The starting design is a 91-residue helical minibinder against a bacterial DUF86 domain-containing protein.

Target: MTLPLEREAVLPRIDGIRKNIQRLQKLGELPLEDFQEGDSFDLAQHHLRLALEGVFHISSHVLSRLPGGRAVEYREIAQKLGDLGVVEKKFAEERLVPMAKLRNLLVHHYADIDPKRLYITVKEHLSDIETFLRHMKTLLEHPEKFDLEVK

Starting binder: SYKDMTEKELADEFLRVADEYDEAKKKDPKSEKTQNLKAQMNAIYDELIEVGGPDSKVVRALAWMLLSIQIGDDDDPNFAADVRRLVEAVQ

In silico complex, binder last:
């Protein structure tokens, strides 16, 4: 017997992630020299952290509804989504695990982050967050694949 | 030294240093040698950005891997092999 997935735990967080992505897209359109100046770099860190936290909050809810899914650390959450087939294992290993590491970097070492490398990350990896959101929408549309219901 | 290299030469140098890094890390992850090899990889990547720009396929392929190594949080036991796979996929 599994508890249902709750739309209210997922859909508002998807909306929040998309709003953060929109802000990040605009920041990534800046020339590098403008990105690394003033407020832009701080805003990029802020919006990326919030988007990644949203990813792992949704993921934690999903795992809580699956047998053997409990995880505390974001890296473990990423690994279990792949192990349980919620996302492809390759996507979890190559994209979600690095997202967990990046979120930890943004929280614990934000003063040491190289603006050039963050800029490249923002330009390269927003599509990976979008791919995660597509997996979540597919899960909500086909929960029976995991013997789940949505309410 | 790195300023005279092409993007391909820098990528090849990065891969060679990454191999040495994995070997040194196995012996002692906190040794001066391991830390110097980490610094070399960071310097090569910075030059890759300068030469290839932020839209370079190599620069973008390595972006995730190198953020984690910047602060010493590298728990990939096959770092060099993973880096090589990513670089070769875009070349």
């Amino acid at each position: 017997m599994t508890l249902p997935l709750e739309r209210e735990a997922v859909l508002p967080r998807i909306d929040g992630i998309r709003k953060n992505i929109q802000r990040l897209q605009k920041l990534g359109e800046l020339p590098l020299e403008d990105f690394q100046e003033g407020d832009s770099f701080d805003l990029a860190q802020h919006h990326l952290r919030l988007a990644l936290e949203g990813v792992f909050h949704i993921s934690s809810h999903v795992l809580s509804r699956l047998p053997g899914g409990r995880a505390v650390e974001y890296r473990e959450i990423a690994q279990k989504l792949g192990d349980l087939g919620v996302v492809e294992k390759k996507f979890a290993e190559e994209r979600l695990v690095p997202m967990a590491k990046l979120r930890n970097l943004l929280v614990h070492h934000y003063a040491d982050i190289d603006p050039k490398r963050l800029y490249i990350t923002v330009k390269e990896h927003l599509s990976d967050i979008e791919t995660f959101l597509r997996h979540m929408k597919t899960l909500l549309e086909h929960p029976e694949k995991f013997d789940l219901e949505v309410k | 030294s790195y300023k005279d290299m092409t993007e391909k030469e820098l990528a090849d140098e990065f891969l060679r240093v990454a191999d040495e890094y994995d070997e040194a890390k196995k012996k002692d992850p906190k040794s001066e040698k391991t830390q110097n090899l980490k610094a070399q990889m960071n310097a090569i990547y910075d030059e890759l950005i300068e030469v290839g720009g932020p839209d370079s396929k190599v620069v973008r392929a390595l972006a995730w891997m190198l953020l984690s190594i910047q602060i010493g949080d590298d728990d990939d036991p096959n770092f060099a092999a993973d880096v090589r796979r990513l670089v070769e996929a875009v070349q």

The binder sits mainly on its second and third helices. From the second, N42, Y45 and D46 gather around target R117, while E50 pairs with target K116. From the third, W64 nestles among target P98, M99, L102, T121 and H125, and I71 rests against target L105 and H109. All structures and binding effects here are computed rather than measured, so they may be mistaken.

## Round 1: Y45->R

Binder Y45 lies against target R117. Set against the starting design, the Y45->R variant is predicted to bind far worse. No reliable bound structure emerges, but placing one arginine beside another plausibly causes repulsion.

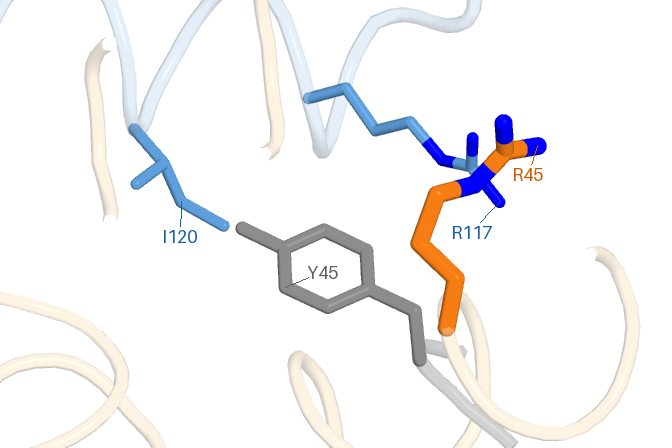
Y45->R laid onto the earlier design's pose, with the old side chain gray, the new one orange, and target R117 and I120 blue. Only one of the repeated predictions is pictured each time, with dashes for its possible hydrogen bonds; the description keeps to bonds found in a majority of the models.

## Round 2: E7->D and I71->L

Binder E7, in the first helix, has no lasting target contact, while I71 touches target L105 and H109. Together the replacements are predicted to strengthen binding greatly, and both are carried forward.

L71 keeps the same partners, and D7 stays out of the interface. Binder W64 now reaches target L48, and binder R60 trades its salt bridge with target E124 for a backbone hydrogen bond with target R95. Leucine suits helices better than isoleucine and may help this one settle, though neither replacement is tested alone.

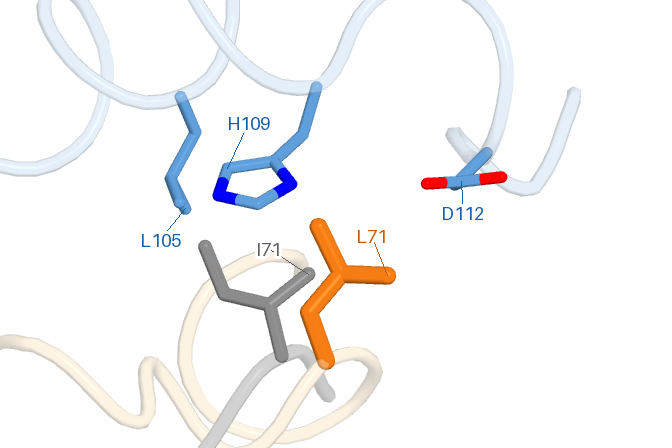
I71->L beside target L105, H109 and D112.

## Round 3: A63->Y, W64->N and R85->T

Binder A63 touches target H125, W64 fills a largely hydrophobic pocket and hydrogen-bonds to target D128, and R85 bonds to the backbone of target E93. Of the two designs, the best so far is the better predicted binder by a wide margin. The variant cannot be placed reliably. Emptying the pocket and crowding H125 are both plausible causes.

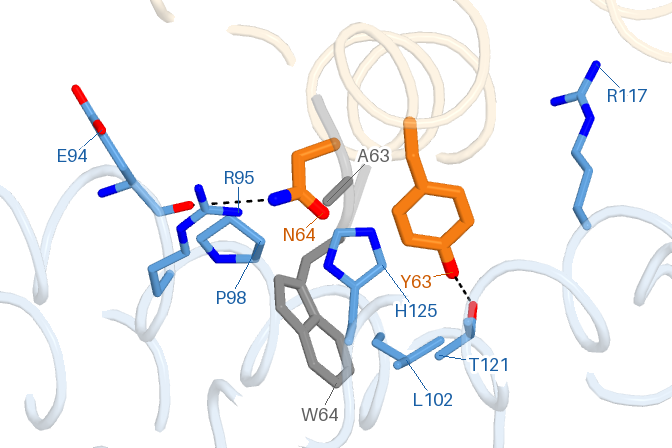
W64->N and A63->Y among target P98, L102, T121 and H125.

## Round 4: N78->D

Binder N78 sits in a loop against target R75. Compared with the best design so far, the variant has superior predicted binding, so D78 stays.

The aspartate makes no persistent contact at this stage, and binder M65 loses touch with target K101, so the contacts do not explain the gain. Longer-range attraction to the positive R75 and K101 may contribute.

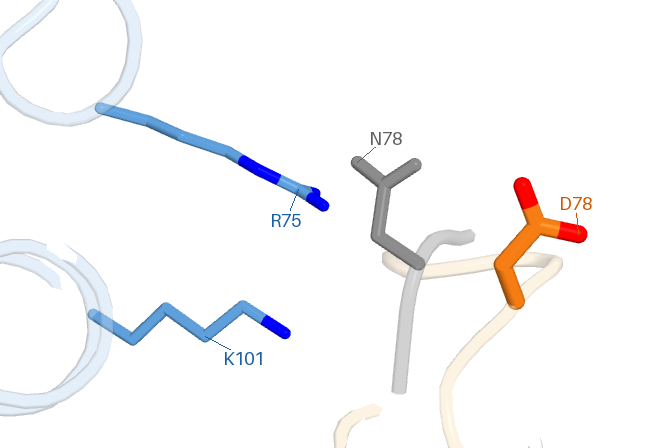
N78->D near target R75 and K101.

## Round 5: Y45->I and M65->Y

Binder Y45 leans on target R117, and M65 on target P98. This pair is predicted to weaken binding and is dropped.

I45 still meets R117, but Y65 finds no stable partner, and binder R60 loses target R95 and H125. A rigid ring may fit beside P98 less well than flexible methionine.

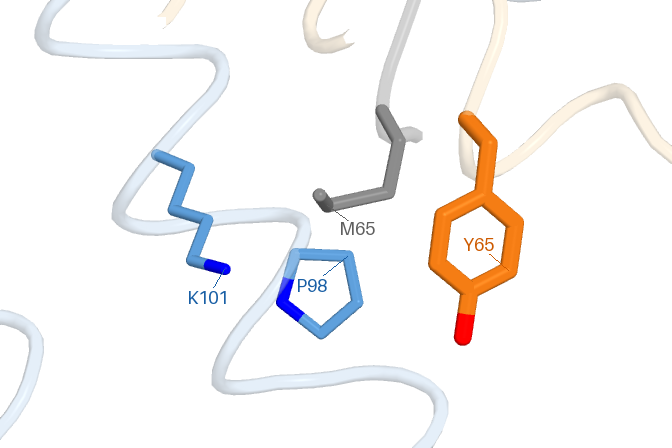
M65->Y near target P98 and K101.

## Round 6: R60->G, A61->D and L66->M

Binder R60 contacts target R95 and H125, A61 grazes R95, and L66 lies against target L102, R117 and L118. Between this variant and the best design so far, the prediction strongly favors the latter. No dependable complex is modelled. Glycine and aspartate could both destabilize the third helix, but the three effects cannot be separated.

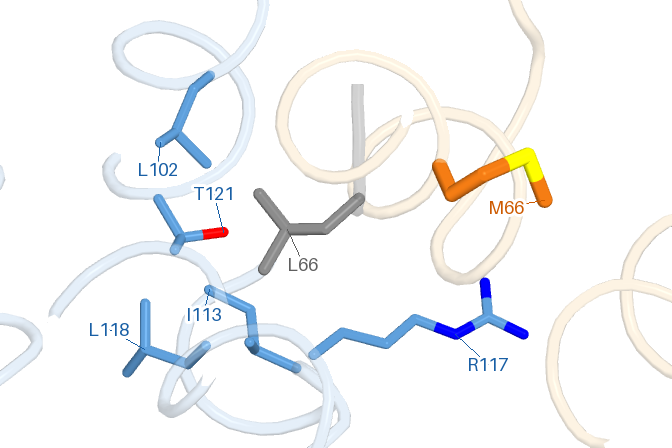
L66->M among target L102, R117 and L118.

## Round 7: G53->A, L67->Y and Q70->A

Binder G53 is a loop residue with no regular partner. L67 meets target L102, L105, L106 and I113, while Q70 hydrogen-bonds to the backbone of target D112 and D114. Against the best design so far, predicted binding is far inferior.

The variant's placement is uncertain. Tyrosine may be too large for the leucine's site, and alanine cannot supply glutamine's side-chain hydrogen bonds.

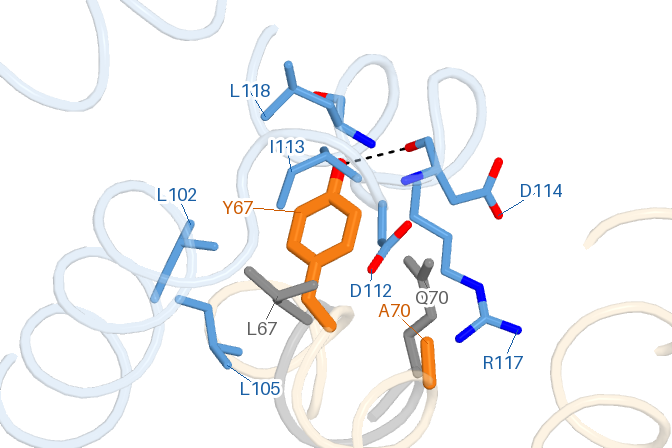
L67->Y and Q70->A near target L102, L105, D112, I113 and D114.

## Round 8: V51->R and S68->V

Binder V51 has no consistent target contact, and S68 only brushes target K101 and L105. The replacements are predicted to weaken binding and are not kept.

V68 fits against target K101, L102 and L105, while R51 finds no partner. Meanwhile, binder Y45 loses target R117, and binder E50 loses target K116. The arginine may disturb the second helix enough to outweigh the valine's added contact.

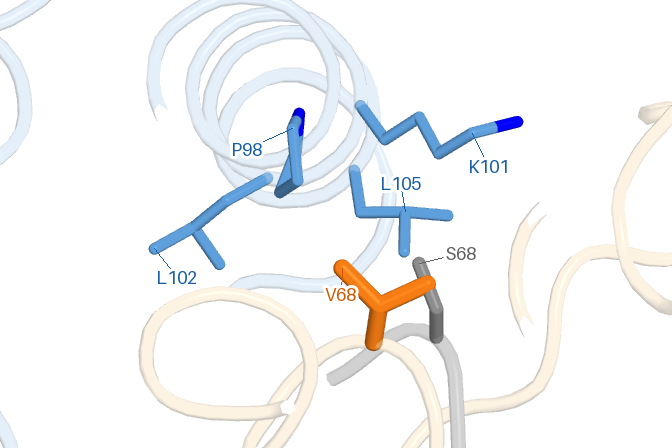
S68->V beside target K101, L102 and L105.

## Round 9: M65->Y and S68->V

Binder M65 rests on target P98, with S68 a helical turn away, skimming target K101 and L105. Of the two designs, the best so far is expected to bind much better.

Y65 holds no steady contact, and V68 reaches only K101. The tyrosine may keep this stretch of helix from seating closely.

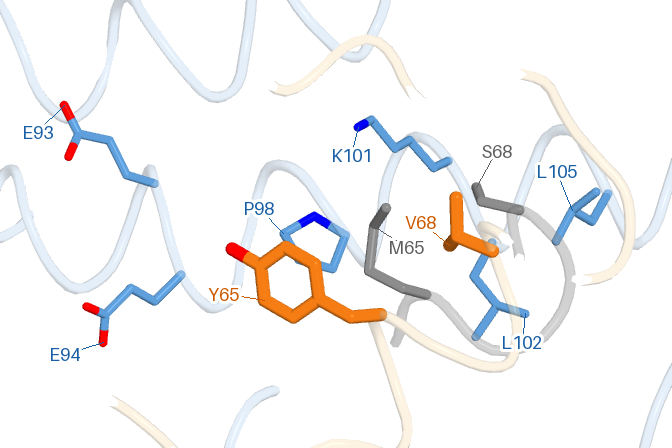
S68->V and M65->Y near target P98, K101, L102 and L105.

## Round 10: M65->F

Phenylalanine alone replaces the binder methionine that touches target P98. Next to the best design so far, the variant's computed binding is much weaker. It has no trustworthy bound arrangement. Since phenylalanine lacks tyrosine's hydroxyl, the ring itself is the likely difficulty.

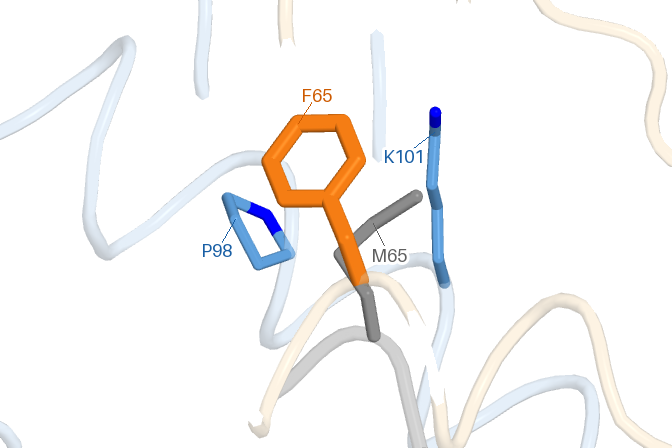
M65->F near target P98 and K101.

## Round 11: M65->Y

The same binder methionine beside target P98 becomes tyrosine, with nothing else changed. This is predicted to weaken binding sharply, so M65 stays.

Y65 does touch P98 here, but binder L66 loses target L102 and L118, and binder Q70 loses target I113. Accommodating the ring seems to cost contact farther along the helix.

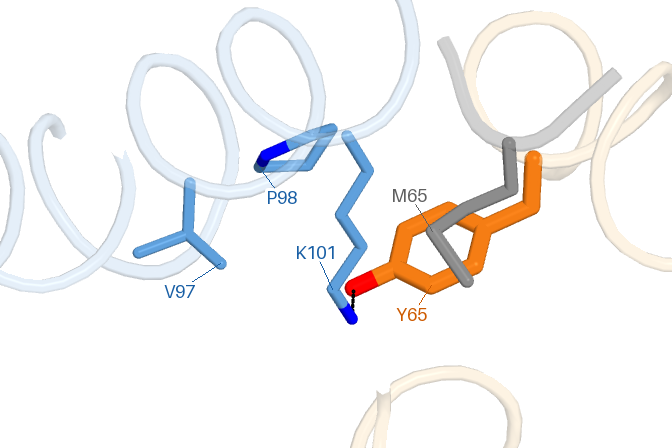
M65->Y beside target V97, P98 and K101.

## Round 12: Y45->L, R60->A and L71->G

Binder Y45 meets target R117, R60 meets target R95 and H125, and L71 covers target L105 and H109. The better predicted binder is, by far, the best design so far. The variant yields no convincing complex. Shortening two interface side chains, one to helix-loosening glycine, probably removes too much support, though no single replacement can be blamed.

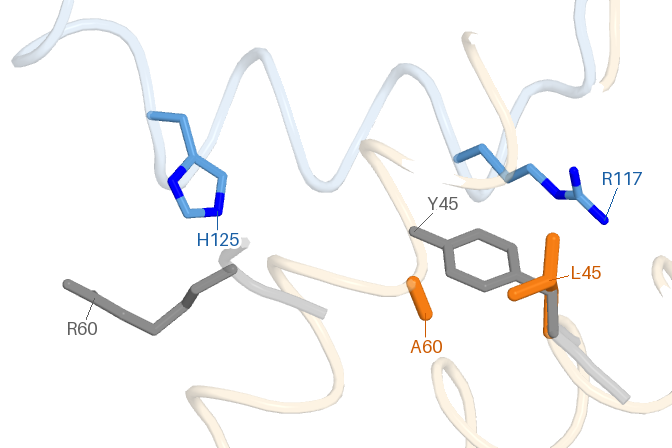
R60->A and Y45->L laid onto the earlier design's pose, with target R117 and H125.

## Round 13: Y45->Q

Glutamine replaces the binder ring lying along target R117. Set against the best design so far, this variant is predicted to be far inferior.

Q45 only grazes R117, and binder N42 loses its hydrogen bond to that arginine. A flexible polar side chain probably gives R117 a poorer surface to lie on.

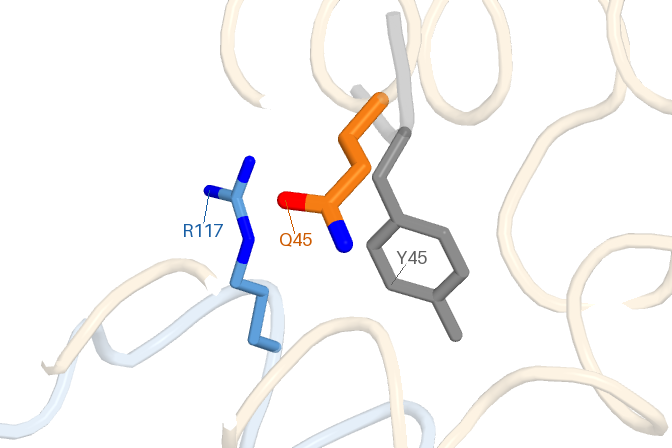
Y45->Q beside target R117.

## Round 14: Y45->E and E50->D

Binder Y45 supports target R117, and E50 forms a salt bridge with target K116. The pair is predicted to weaken binding greatly and is discarded.

E45 and D50 form salt bridges with R117 and K116 respectively, yet binder N42 again loses its hydrogen bond. Together with the glutamine result, this suggests that an exposed charge pair is a poor substitute for nonpolar surface at position 45, although D50 may share the cost.

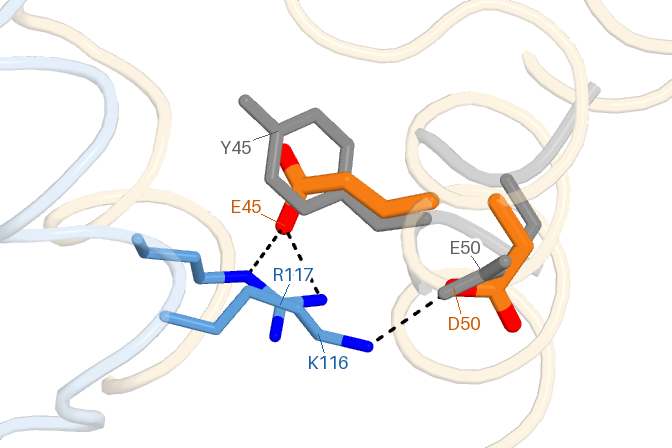
Y45->E and E50->D with target K116 and R117.

## Round 15: Y45->I, D46->N and S68->V

Binder Y45 touches target R117, D46 pairs with R117 but sits near the like-charged target D114, and S68 lightly meets target K101 and L105. Of the two designs, the variant is the better predicted binder, and all three replacements are kept.

I45 maintains contact with R117, and N46 hydrogen-bonds to it without repelling D114. V68 lies against target K101, L102 and L105, and binder W64 extends its contacts to target L52, though binder L66 and L67 give up some of theirs. Charge relief is a tempting explanation, since I45 and V68 also appear in weaker combinations, but N46 is never tested alone.

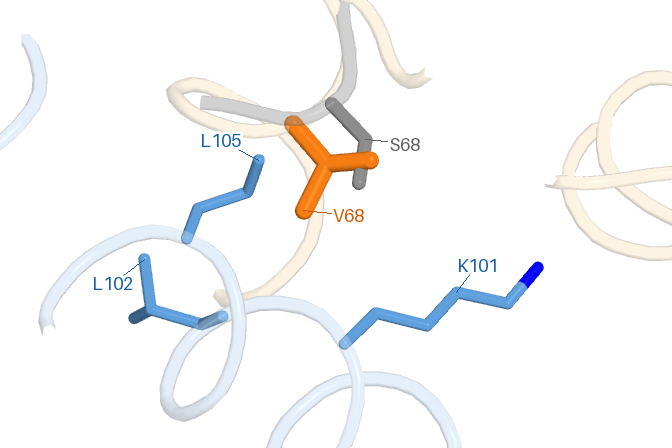
S68->V against target K101, L102 and L105.

## Round 16: W64->N

Binder W64 touches target L48, L52, P98, M99, L102, T121, H125 and I129, and hydrogen-bonds to target D128. Compared with the best design so far, the variant's predicted binding is far inferior, so tryptophan stays.

N64 reaches only P98 and H125. The small polar side chain most likely leaves the pocket largely empty.

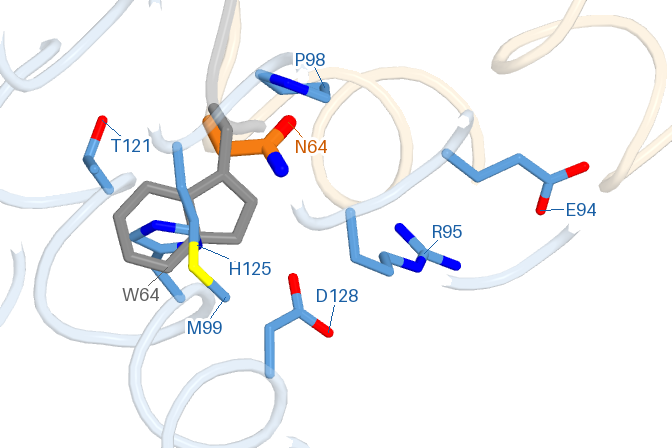
W64->N among target P98, M99, T121, H125 and D128.

## The resulting design

The best design overall comes from round 15. It carries E7->D, Y45->I, D46->N, S68->V, I71->L and N78->D, and is predicted to bind far better than the start.

Final binder: SYKDMTDKELADEFLRVADEYDEAKKKDPKSEKTQNLKAQMNAIINELIEVGGPDSKVVRALAWMLLVIQLGDDDDPDFAADVRRLVEAVQ

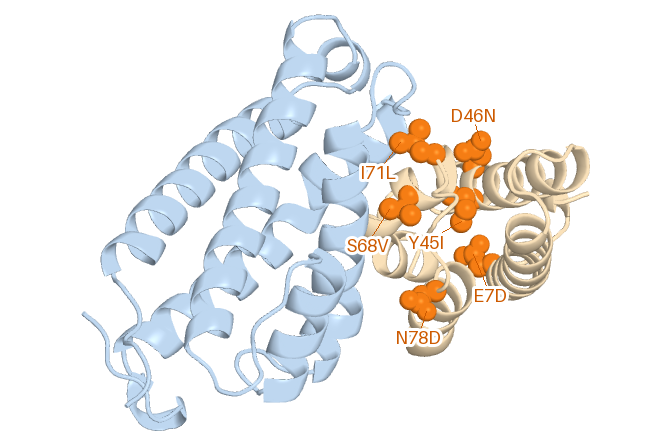
The final complex, with the target pale blue, the binder pale orange and side chains that differ from the start as orange spheres.

The predictions favor a helix anchored by tryptophan at binder position 64, followed by nonaromatic hydrophobic residues: M65 on target P98, then L66, L67, V68 and L71 across the surface formed by target L102, L105, H109, I113 and I120. Binder Q70 adds hydrogen bonds to the target's loop backbone.

Around target R117, they favor tyrosine or isoleucine at binder position 45, flanked in the best combination by neutral N42 and N46. Acidic residues suit the edges, where the final model pairs binder E50 with target K116, and binder D76, D78 and D82 with the target's R75 and K101 patch.

They disfavor asparagine at 64, aromatic rings at 65, and arginine, glutamine or probably glutamate at 45. Trimming R60, Q70 or L71, or enlarging A63 or L67, also looks risky, though that evidence comes only from combined replacements.